Engineer: The target is a bacterial anti-sigma factor antagonist: MEIKKTKDTGKLTIDIDGRLDTTTAPQLEKELGEQLNGVTELVFDLEKLEYISSAGLRVLLSAQKTMNKQGKMVVKNANEAVMEIFDVTGFVDILNIEGA

The starting nanobody, numbered sequentially along its chain, is: EVQLVESGGGVVQPGGSLRLSCAASGFTSGPSLMYWYRQAAGIERELIASIARTGIADYVDSVKGRFTISRDNSENTMYLQMNSLRAEDTGLYYCAKLVYGLSSSTGELIDDDYWGQGTLVTVSS

A model of the two together, with the target as the first chain:
């Protein structure tokens, strides 16, 4: 899993390449825990994300909870397989998903 | 009065098996994700397995093929079948439950973590 971060004036964009699973989700959680201070717009660009597990969903949920207090969060470019996971787990009702 | 209680830990020889249980009480049947963590002495607690209410499961690479997580939603119980145990599997095993959704009374996002007390697994040669 590769994480690319782009930060510009209170906007943080996270590009995730690979799998957000039980092995890799802790890495993302650690990085977000240090990077959200001062962030008012958080974007997850999932164009290169192949898979998300319950561990990855927990990280997105935690980020959404934080951003509900200090700005907004958008998830975009999720592929069909990832969108199906969001749908069956109920995350489509919680996340702000563009292009869905 | 929500509660998670782990059981099934013990002492086992390398190559042996144990089955851990996590009994959940006081919870409603809503959206939730459940997890097993373990903590070896002097090390941070690590996530080893996760499972959605639907039964979709995932594992860290170090336990894949040896451990199987499952959940029985009708009994509010989660299990971890641990086979081919190794010395490095020794540690305190915790179950965790994440209850999530939107509050009907406030409309706010629910993100509530619950933890058990842990059950000790010792793999000794």
């Amino acid at each position: 899993m590769e994480i690319k971060k782009t930060k510009d004036t209170g906007k943080l964009t996270i590009d995730i390449d690979g799998r957000l699973d039980t092995t890799t989700a802790p890495q993302l959680e650690k990085e977000l825990g240090e990077q959200l201070n001062g962030v008012t717009e958080l974007v997850f660009d999932l164009e290169k994300l192949e898979y998300i597990s319950s561990a990855g969903l927990r990280v997105l949920l935690s980020a959404q909870k934080t951003m509900n207090k200090q700005g907004k969060m958008v998830v975009k470019n999720a592929n069909e397989a990832v969108m199906e996971i969001f749908d069956v787990t109920g995350f489509v009702d919680i996340l702000n998903i563009e292009g869905a | 009065e929500v509660q998670l209680v782990e059981s099934g830990g013990g002492v086992v020889q390398p190559g042996g098996s144990l089955r851990l249980s996590c009994a959940a009480s006081g919870f409603t049947s809503g959206p939730s994700l459940m997890y097993w963590y373990r903590q070896a002495a002097g090390i941070e607690r690590e996530l080893i397995a996760s499972i959605a209410r639907t039964g979709i499961a995932d594992y860290v690479d170090s336990v894949k093929g040896r451990f199987t997580i499952s959940r029985d939603n009708s009994e509010n119980t989660m299990y971890l079948q641990m086979n081919s145990l190794r010395a490095e599997d020794t540690g305190l095993y915790y179950c965790a439950k994440l209850v999530y959704g939107l509050s009907s009374s406030t409309g706010e996002l629910i993100d509530d973590d619950y933890w058990g007390q842990g059950t000790l697994v010792t793999v000794s040669s």

Analyst: Every structure and outcome here is computed, with no binding measured.

Engineer: Does the binder hold the target more tightly with Asp58Tyr in CDR2?

Analyst: Seemingly not; its predicted grip loosens greatly. Binder Asp58 hydrogen-bonds to the side chain and backbone of target Thr22, while the candidate has no reliable pose. A bulky ring may fit this polar loop poorly. The starting design remains the reference.

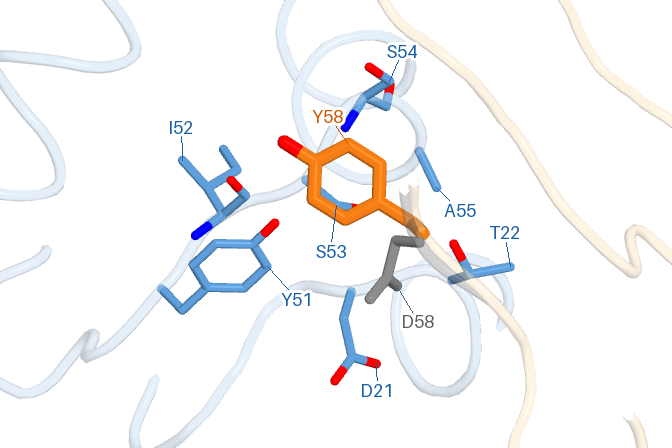
Asp58Tyr laid onto the earlier pose, with the old side chain gray, the new one orange, and target residues including Asp21, Thr22 and Ser53 blue. In every panel, a dashed line is a polar contact in that particular model; some don't hold up in repeat predictions, and the text doesn't count them.

Engineer: Evaluate Ala52Leu in CDR2: better binder, worse, or equivalent?

Analyst: A better binder, as predicted. Alanine offers only a backbone hydrogen bond to target Ser54. Leucine rests against target Ser54 and Ile85, while binder Ile51 now supplies a backbone bond to that serine. The longer side chain probably helps by reaching hydrophobic helix surface. This candidate becomes the reference.

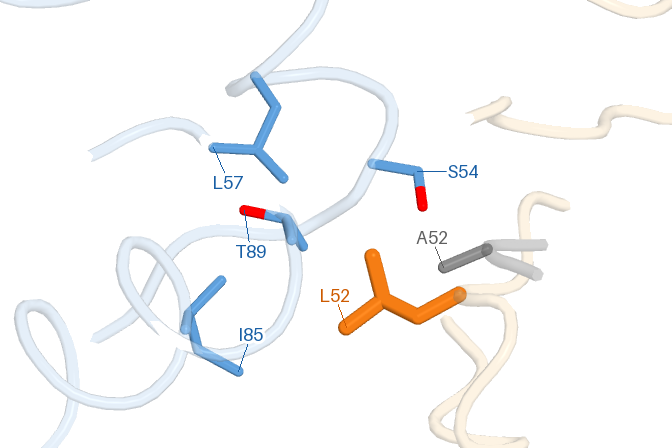
Ala52Leu with target Ser54, Leu57, Ile85 and Thr89.

Engineer: Judge Leu109Tyr with Asp113Tyr, both in CDR3: does binding drop?

Analyst: Yes, predicted binding drops. Binder Leu109 lies against target Leu61, Gln64, Lys65 and Ile94, and tyrosine keeps only Ile94. Binder Tyr113 meets target Arg58, where the reference's aspartate has no stable contact. The lost packing may be the cost, though neither change is isolated.

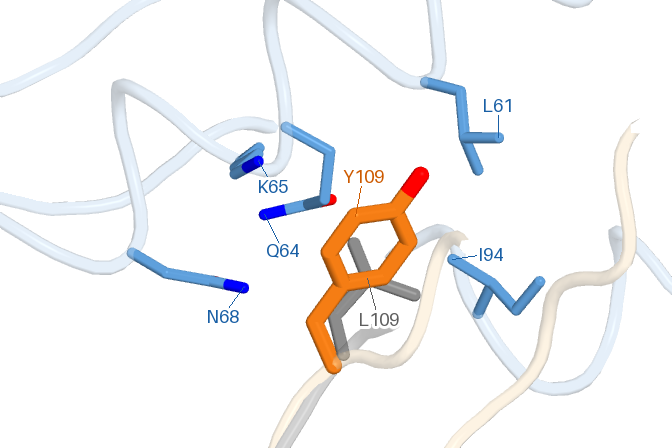
Leu109Tyr with target Leu61, Gln64, Lys65 and Ile94.

Engineer: How does binding shift, if at all, with Leu33Met in CDR1 and Ser104Ala in CDR3?

Analyst: It isn't predicted to shift appreciably. Methionine keeps leucine's contacts with target Ser54 and Leu57 and adds Phe91, while binder position 104 stays unengaged. Elsewhere, binder Ile51 loses its hydrogen bond and binder Asp58 loses the reference's salt bridge to target Arg19, so gains and losses may cancel. Neither change is kept.

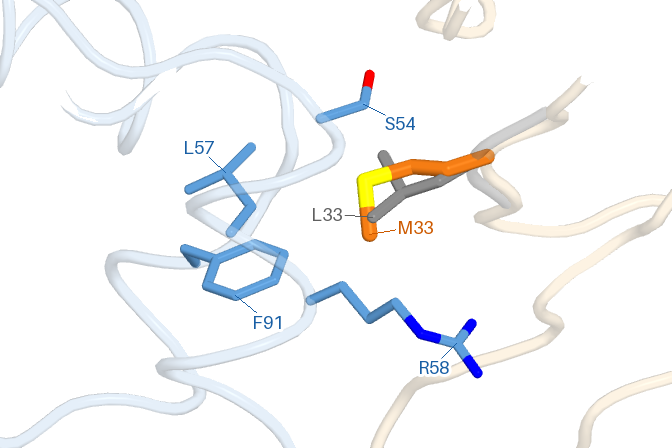
Leu33Met with target Ser54, Leu57 and Phe91.

Engineer: Would skipping Leu109Thr in CDR3 mean missing a better binder?

Analyst: No, predicted binding declines. Threonine still touches target Leu61 and adds a hydrogen bond to Asn68, but gives up Gln64, Lys65 and Ile94. A polar bond apparently cannot replace leucine's broad nonpolar packing across these helices.

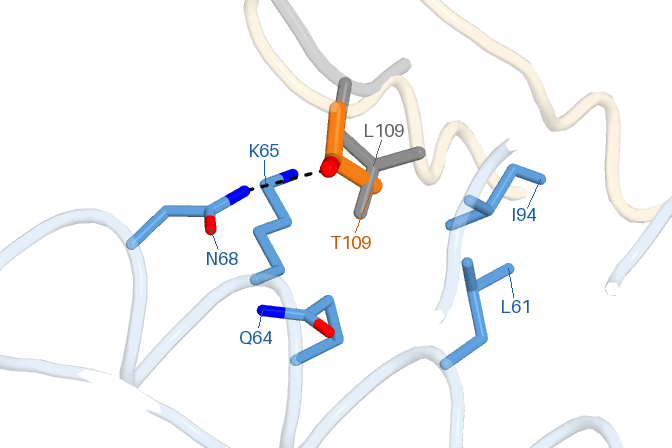
Leu109Thr with target Leu61, Lys65, Asn68 and Ile94.

Engineer: Does pairing Leu52Arg in CDR2 with Tyr100Trp in CDR3 tighten the hold?

Analyst: Seemingly not; the modelled grip is far looser. In the reference, binder Leu52 touches target Ser54 and Ile85, and binder Tyr100 sits against target Leu61, Phe91 and Ile94 while hydrogen-bonding to the Thr89 backbone. The candidate cannot be placed reliably. Either a charge near hydrophobic surface or a larger ring without the hydroxyl could be responsible.

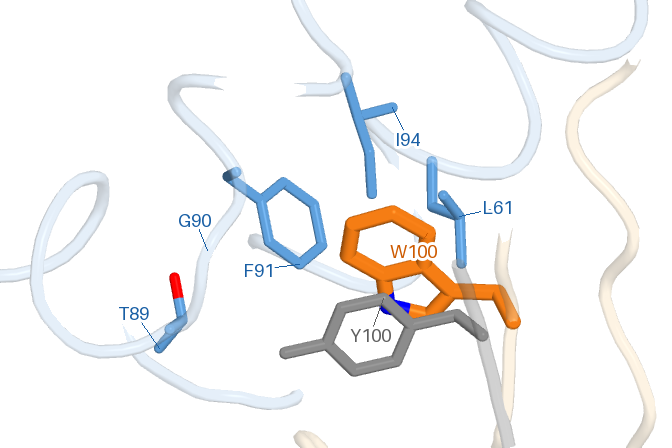
Tyr100Trp laid onto the earlier pose, with target Leu61, Thr89, Phe91 and Ile94.

Engineer: Is Leu33Met alone better, worse, or equivalent?

Analyst: Equivalent, by prediction. The flexible methionine again reaches target Phe91 as well as Ser54 and Leu57, and binder Ser50 gains a hydrogen bond to target Ser54. The contacts don't explain why this brings no clear benefit. The reference keeps leucine.

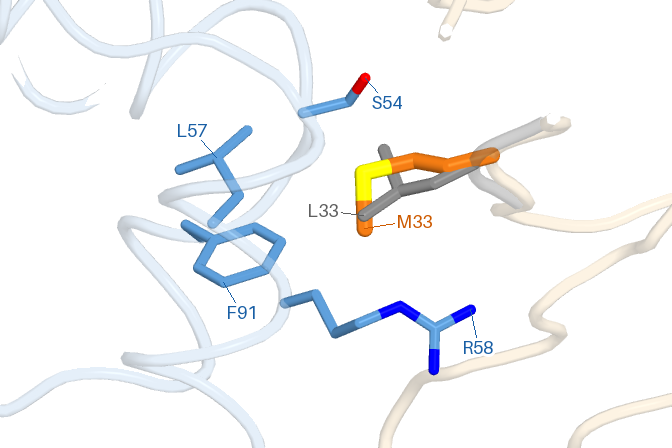
Leu33Met with target Ser54, Leu57, Arg58 and Phe91.

Engineer: Judge Asp58Gln in CDR2 with Leu98Trp in CDR3: does binding fall?

Analyst: No, predicted binding holds about steady, in a shifted pose. Glutamine gives up aspartate's bonds to target Arg19 and Thr22 and hydrogen-bonds to Tyr51 instead. Tryptophan retains leucine's contacts with target Arg58 and Leu61 and adds Leu57 and Phe91. That wider packing may offset the lost loop bonds. The reference stands.

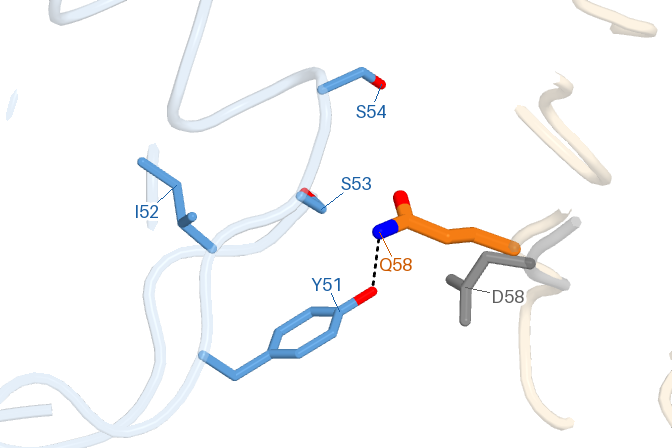
Asp58Gln with target Tyr51, Ser53 and Ser54, the old binder laid onto the new pose.

Engineer: Can you tell me how binding shifts with Asp58Val?

Analyst: It shifts downward in the prediction. Valine fits against target Asp21, Thr22, Tyr51 and Ser53, but its side chain cannot form the Arg19 salt bridge or the Thr22 hydrogen bonds. Those seem worth more than relief from the like charge of target Asp21.

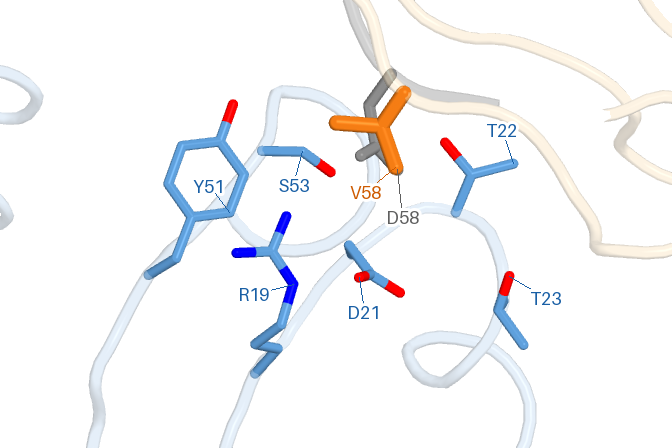
Asp58Val with target Arg19, Asp21, Thr22 and Tyr51.

Engineer: If I leave out Ser50Tyr with Leu52His, both in CDR2, do I miss a better binder?

Analyst: No, binding is expected to decline. Tyrosine trades serine's hydrogen bond to target Thr22 for contact with Ser54, and histidine meets target Thr89 instead of Ser54 and Ile85. Binder Tyr35 and Ile51 also lose their hydrogen bonds to target Ser54, suggesting that the pair disturbs a closely fitted polar network.

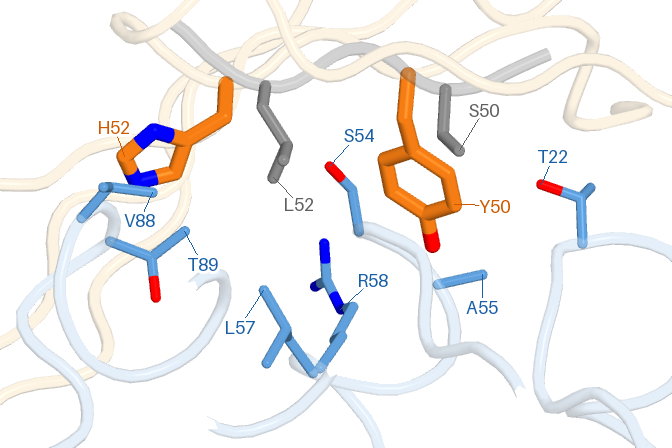
Ser50Tyr and Leu52His with target Thr22, Ser54 and Thr89.

Engineer: Does the candidate with Asp58Lys in CDR2 and Leu98Phe in CDR3 hold on more tightly?

Analyst: Seemingly not; its computed grip weakens sharply, and no trustworthy pose emerges. Lysine puts a positive charge where aspartate pairs with target Arg19, so repulsion is plausible. However, phenylalanine replaces the leucine against target Arg58 and Leu61 and could also contribute.

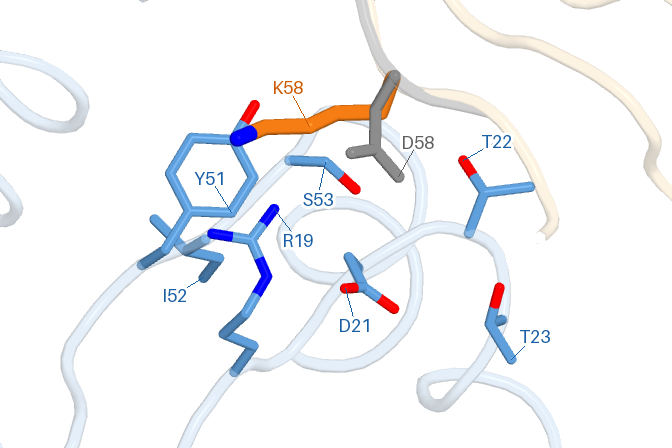
Asp58Lys laid onto the earlier pose, with target Arg19, Asp21 and Thr22.

Engineer: Evaluate Tyr100Ser with Leu109Trp in CDR3: better, worse, or equivalent?

Analyst: A far worse binder, the prediction says. Both original residues cover target Leu61 and Ile94, and the candidate's placement is too uncertain to give new contacts. Serine probably leaves hydrophobic surface uncovered, while tryptophan may not fit the space leucine occupies.

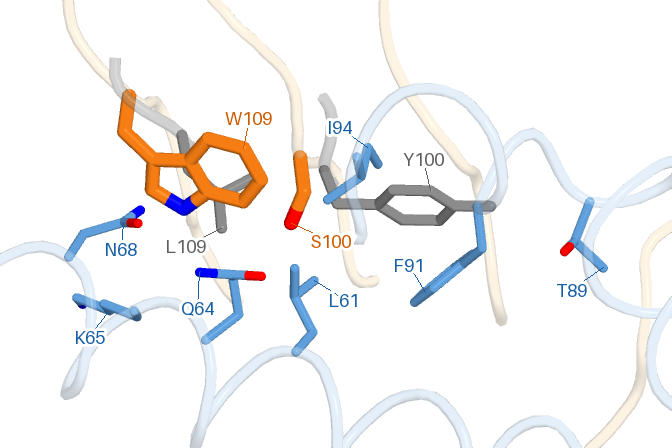
Leu109Trp and Tyr100Ser with target Leu61, Lys65, Phe91 and Ile94.

Engineer: Judge Tyr100Asn with Asp113Glu, also in CDR3: does binding drop?

Analyst: Yes, predicted binding drops steeply, leaving no dependable pose. Binder Asp113 has no lasting contact in this reference, whereas binder Tyr100 covers target Leu61, Phe91 and Ile94. Exchanging that ring for a small amide is the likelier cause, though the pairing leaves it unproven.

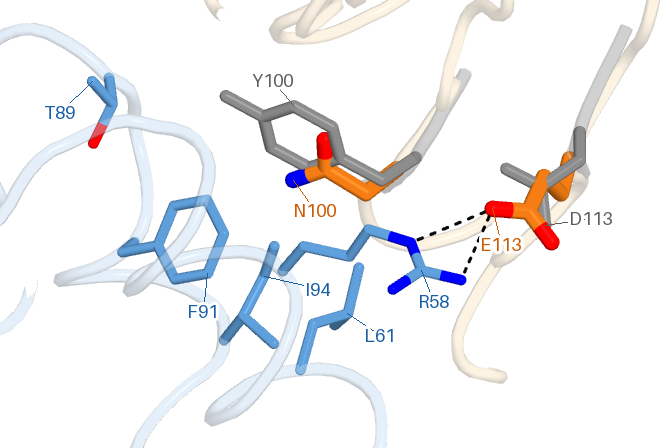
Tyr100Asn and Asp113Glu with target Arg58, Leu61, Phe91 and Ile94.

Engineer: What shift, if any, comes with Thr54Asn in CDR2?

Analyst: Essentially none is predicted. Binder Thr54 leans on target Val88, which asparagine only grazes, so that contact seems to matter little. The reference keeps threonine.

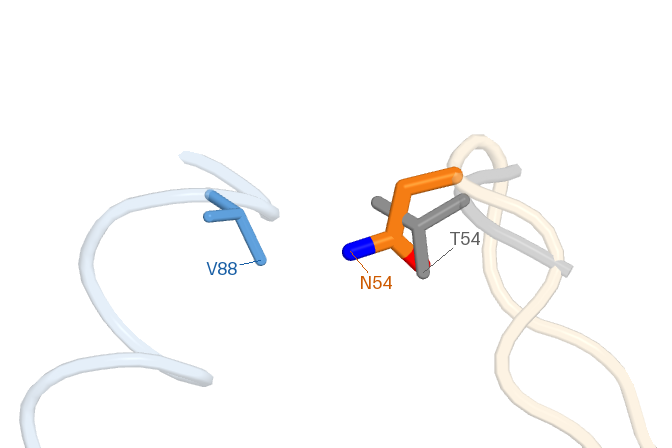
Thr54Asn with target Val88.

Engineer: Would passing over Arg53Glu in CDR2 with Asp111Tyr in CDR3 mean missing a better binder?

Analyst: Yes, keep it; it is predicted to bind better. Binder position 53 makes no persistent contact either way. Tyrosine gives up aspartate's salt bridge to target Lys65 but lies along Leu61, Ser62 and Lys65, and binder Leu102 now reaches target Ile94. A ring may suit this helix face, although the charge reversal at 53 could also matter. Both changes enter the reference.

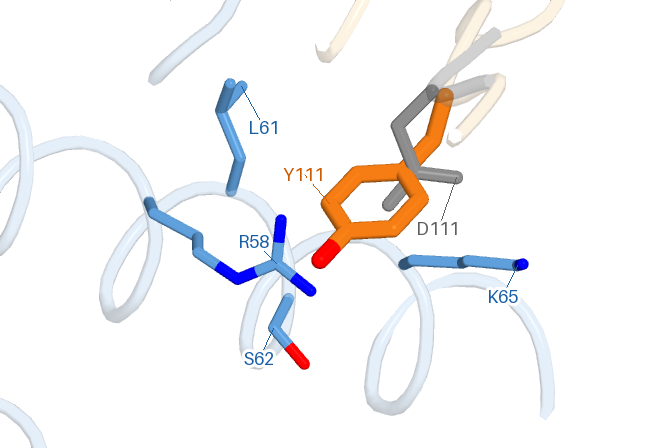
Asp111Tyr with target Arg58, Leu61, Ser62 and Lys65.

Engineer: Does Ser29Phe with Leu33Met, both in CDR1, give a tighter hold?

Analyst: Seemingly yes; the predicted grip tightens. Binder Leu33 touches target Leu57 and Arg58, while methionine meets Ser54, Leu57 and Phe91. Binder Ser50 also gains a hydrogen bond to target Ser54. Yet Leu33Met alone is neutral in the earlier reference, and neither residue at binder position 29 steadily touches the target, so the contacts don't settle the cause. Both changes carry forward.

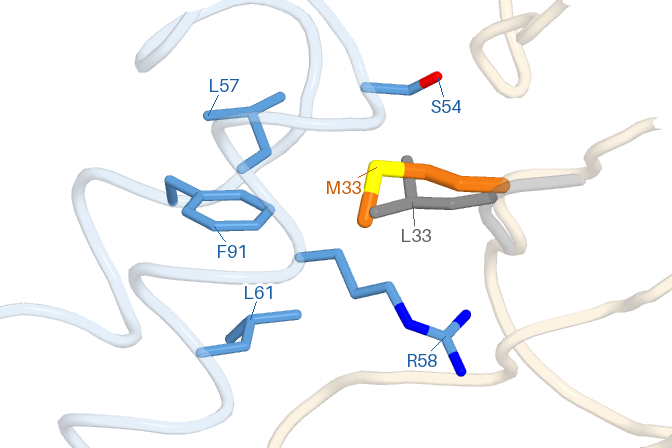
Leu33Met with target Ser54, Leu57, Arg58 and Phe91.

Engineer: Evaluate Leu98Phe with Gly101Ser in CDR3: better, worse, or equivalent?

Analyst: Far worse in predicted binding. Phenylalanine touches target Arg58 as leucine does, and serine loses only glycine's faint contact with target Ile94. Other contacts even appear, so the interface doesn't explain the loss. The loop might need glycine's flexibility, or accommodate phenylalanine poorly.

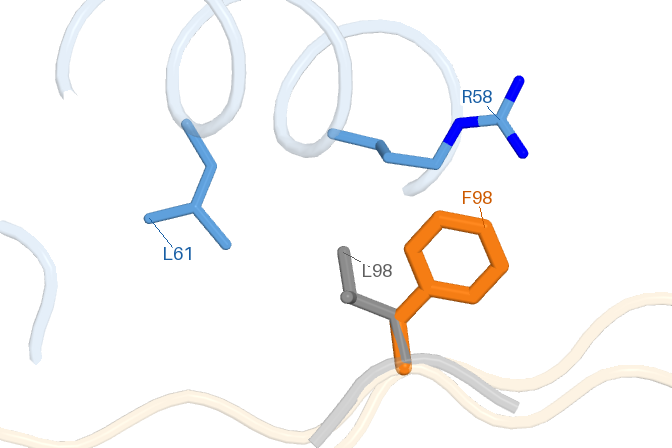
Leu98Phe with target Arg58 and Leu61.

Engineer: Judge Met33Leu in CDR1 with Tyr111Gln in CDR3: does binding fall?

Analyst: Yes, it falls in the prediction. Leucine keeps target Ser54 and Leu57 but loses Phe91, and glutamine keeps target Leu61 and Ser62 but loses Lys65. Binder Ser50 also loses its bond to target Ser54. Reduced coverage at either site may outweigh the packing gained by binder Leu98 and Leu109.

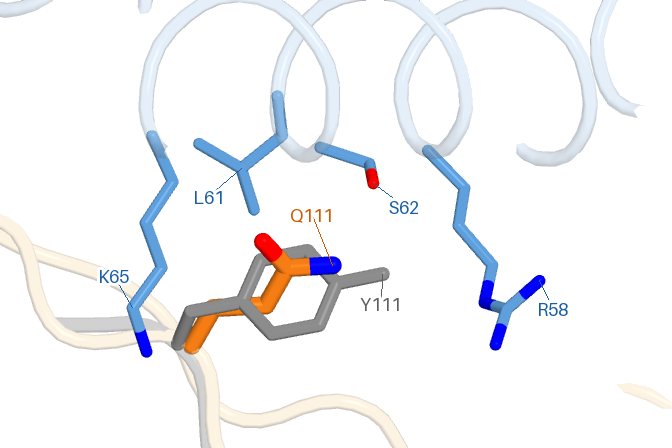
Tyr111Gln with target Leu61, Ser62 and Lys65.

Engineer: How does binding shift, if at all, with Ser50Val in CDR2 and Tyr111Glu in CDR3?

Analyst: Predicted binding shifts far downward, and the candidate has no convincing pose. Valine lacks the hydroxyl suited to serine's bonds with target Thr22 and Ser54. Glutamate removes the ring lying along target Leu61, Ser62 and Lys65. Either loss could account for it.

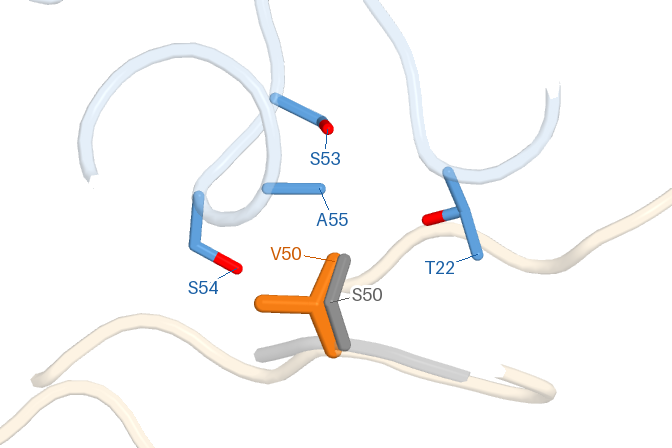
Ser50Val laid onto the earlier pose, with target Thr22, Ser53, Ser54 and Ala55.

Engineer: Which design comes out best overall?

Analyst: The reference carrying Ser29Phe, Leu33Met, Ala52Leu, Arg53Glu and Asp111Tyr. It is predicted to bind far better than the start, with a confidently modelled interface.

Its sequence is: EVQLVESGGGVVQPGGSLRLSCAASGFTFGPSMMYWYRQAAGIERELIASILETGIADYVDSVKGRFTISRDNSENTMYLQMNSLRAEDTGLYYCAKLVYGLSSSTGELIYDDYWGQGTLVTVSS

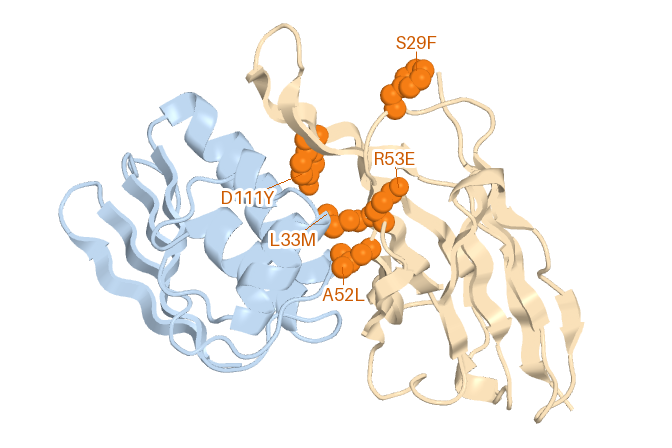
The whole final complex, with the target pale blue, the binder pale orange, and side chains that differ from the start as orange spheres.

Engineer: What does this target want from a binder?

Analyst: The predictions favor short polar side chains facing the target loop around Thr22. Binder Ser50 and Asp58 both hydrogen-bond there, and the aspartate also pairs with target Arg19. Glutamine in its place breaks even in a shifted pose, accompanied by Leu98Trp.

Across the helices, they favor well-fitted nonpolar and aromatic side chains. Binder Leu52, beside target Ser54 and Thr89 in the final design, is the only gain traced to a single change. Binder Tyr100 covers target Leu61, Phe91 and Ile94, binder Leu109 lies along target Gln64 and Lys65, and binder Tyr35, Leu98 and Asp113 engage target Arg58 through packing and a salt bridge. Binder Met33 and Tyr111 extend the coverage, though each shares its credit with a partner change.

The predictions argue against tyrosine or valine at binder position 58 and threonine at 109. With less certainty, because the changes come in pairs, they also discourage replacing binder Ser50, Leu52, Tyr100 or Tyr111, putting lysine at 58 or a large ring at 109, and combining Leu98Phe with Gly101Ser.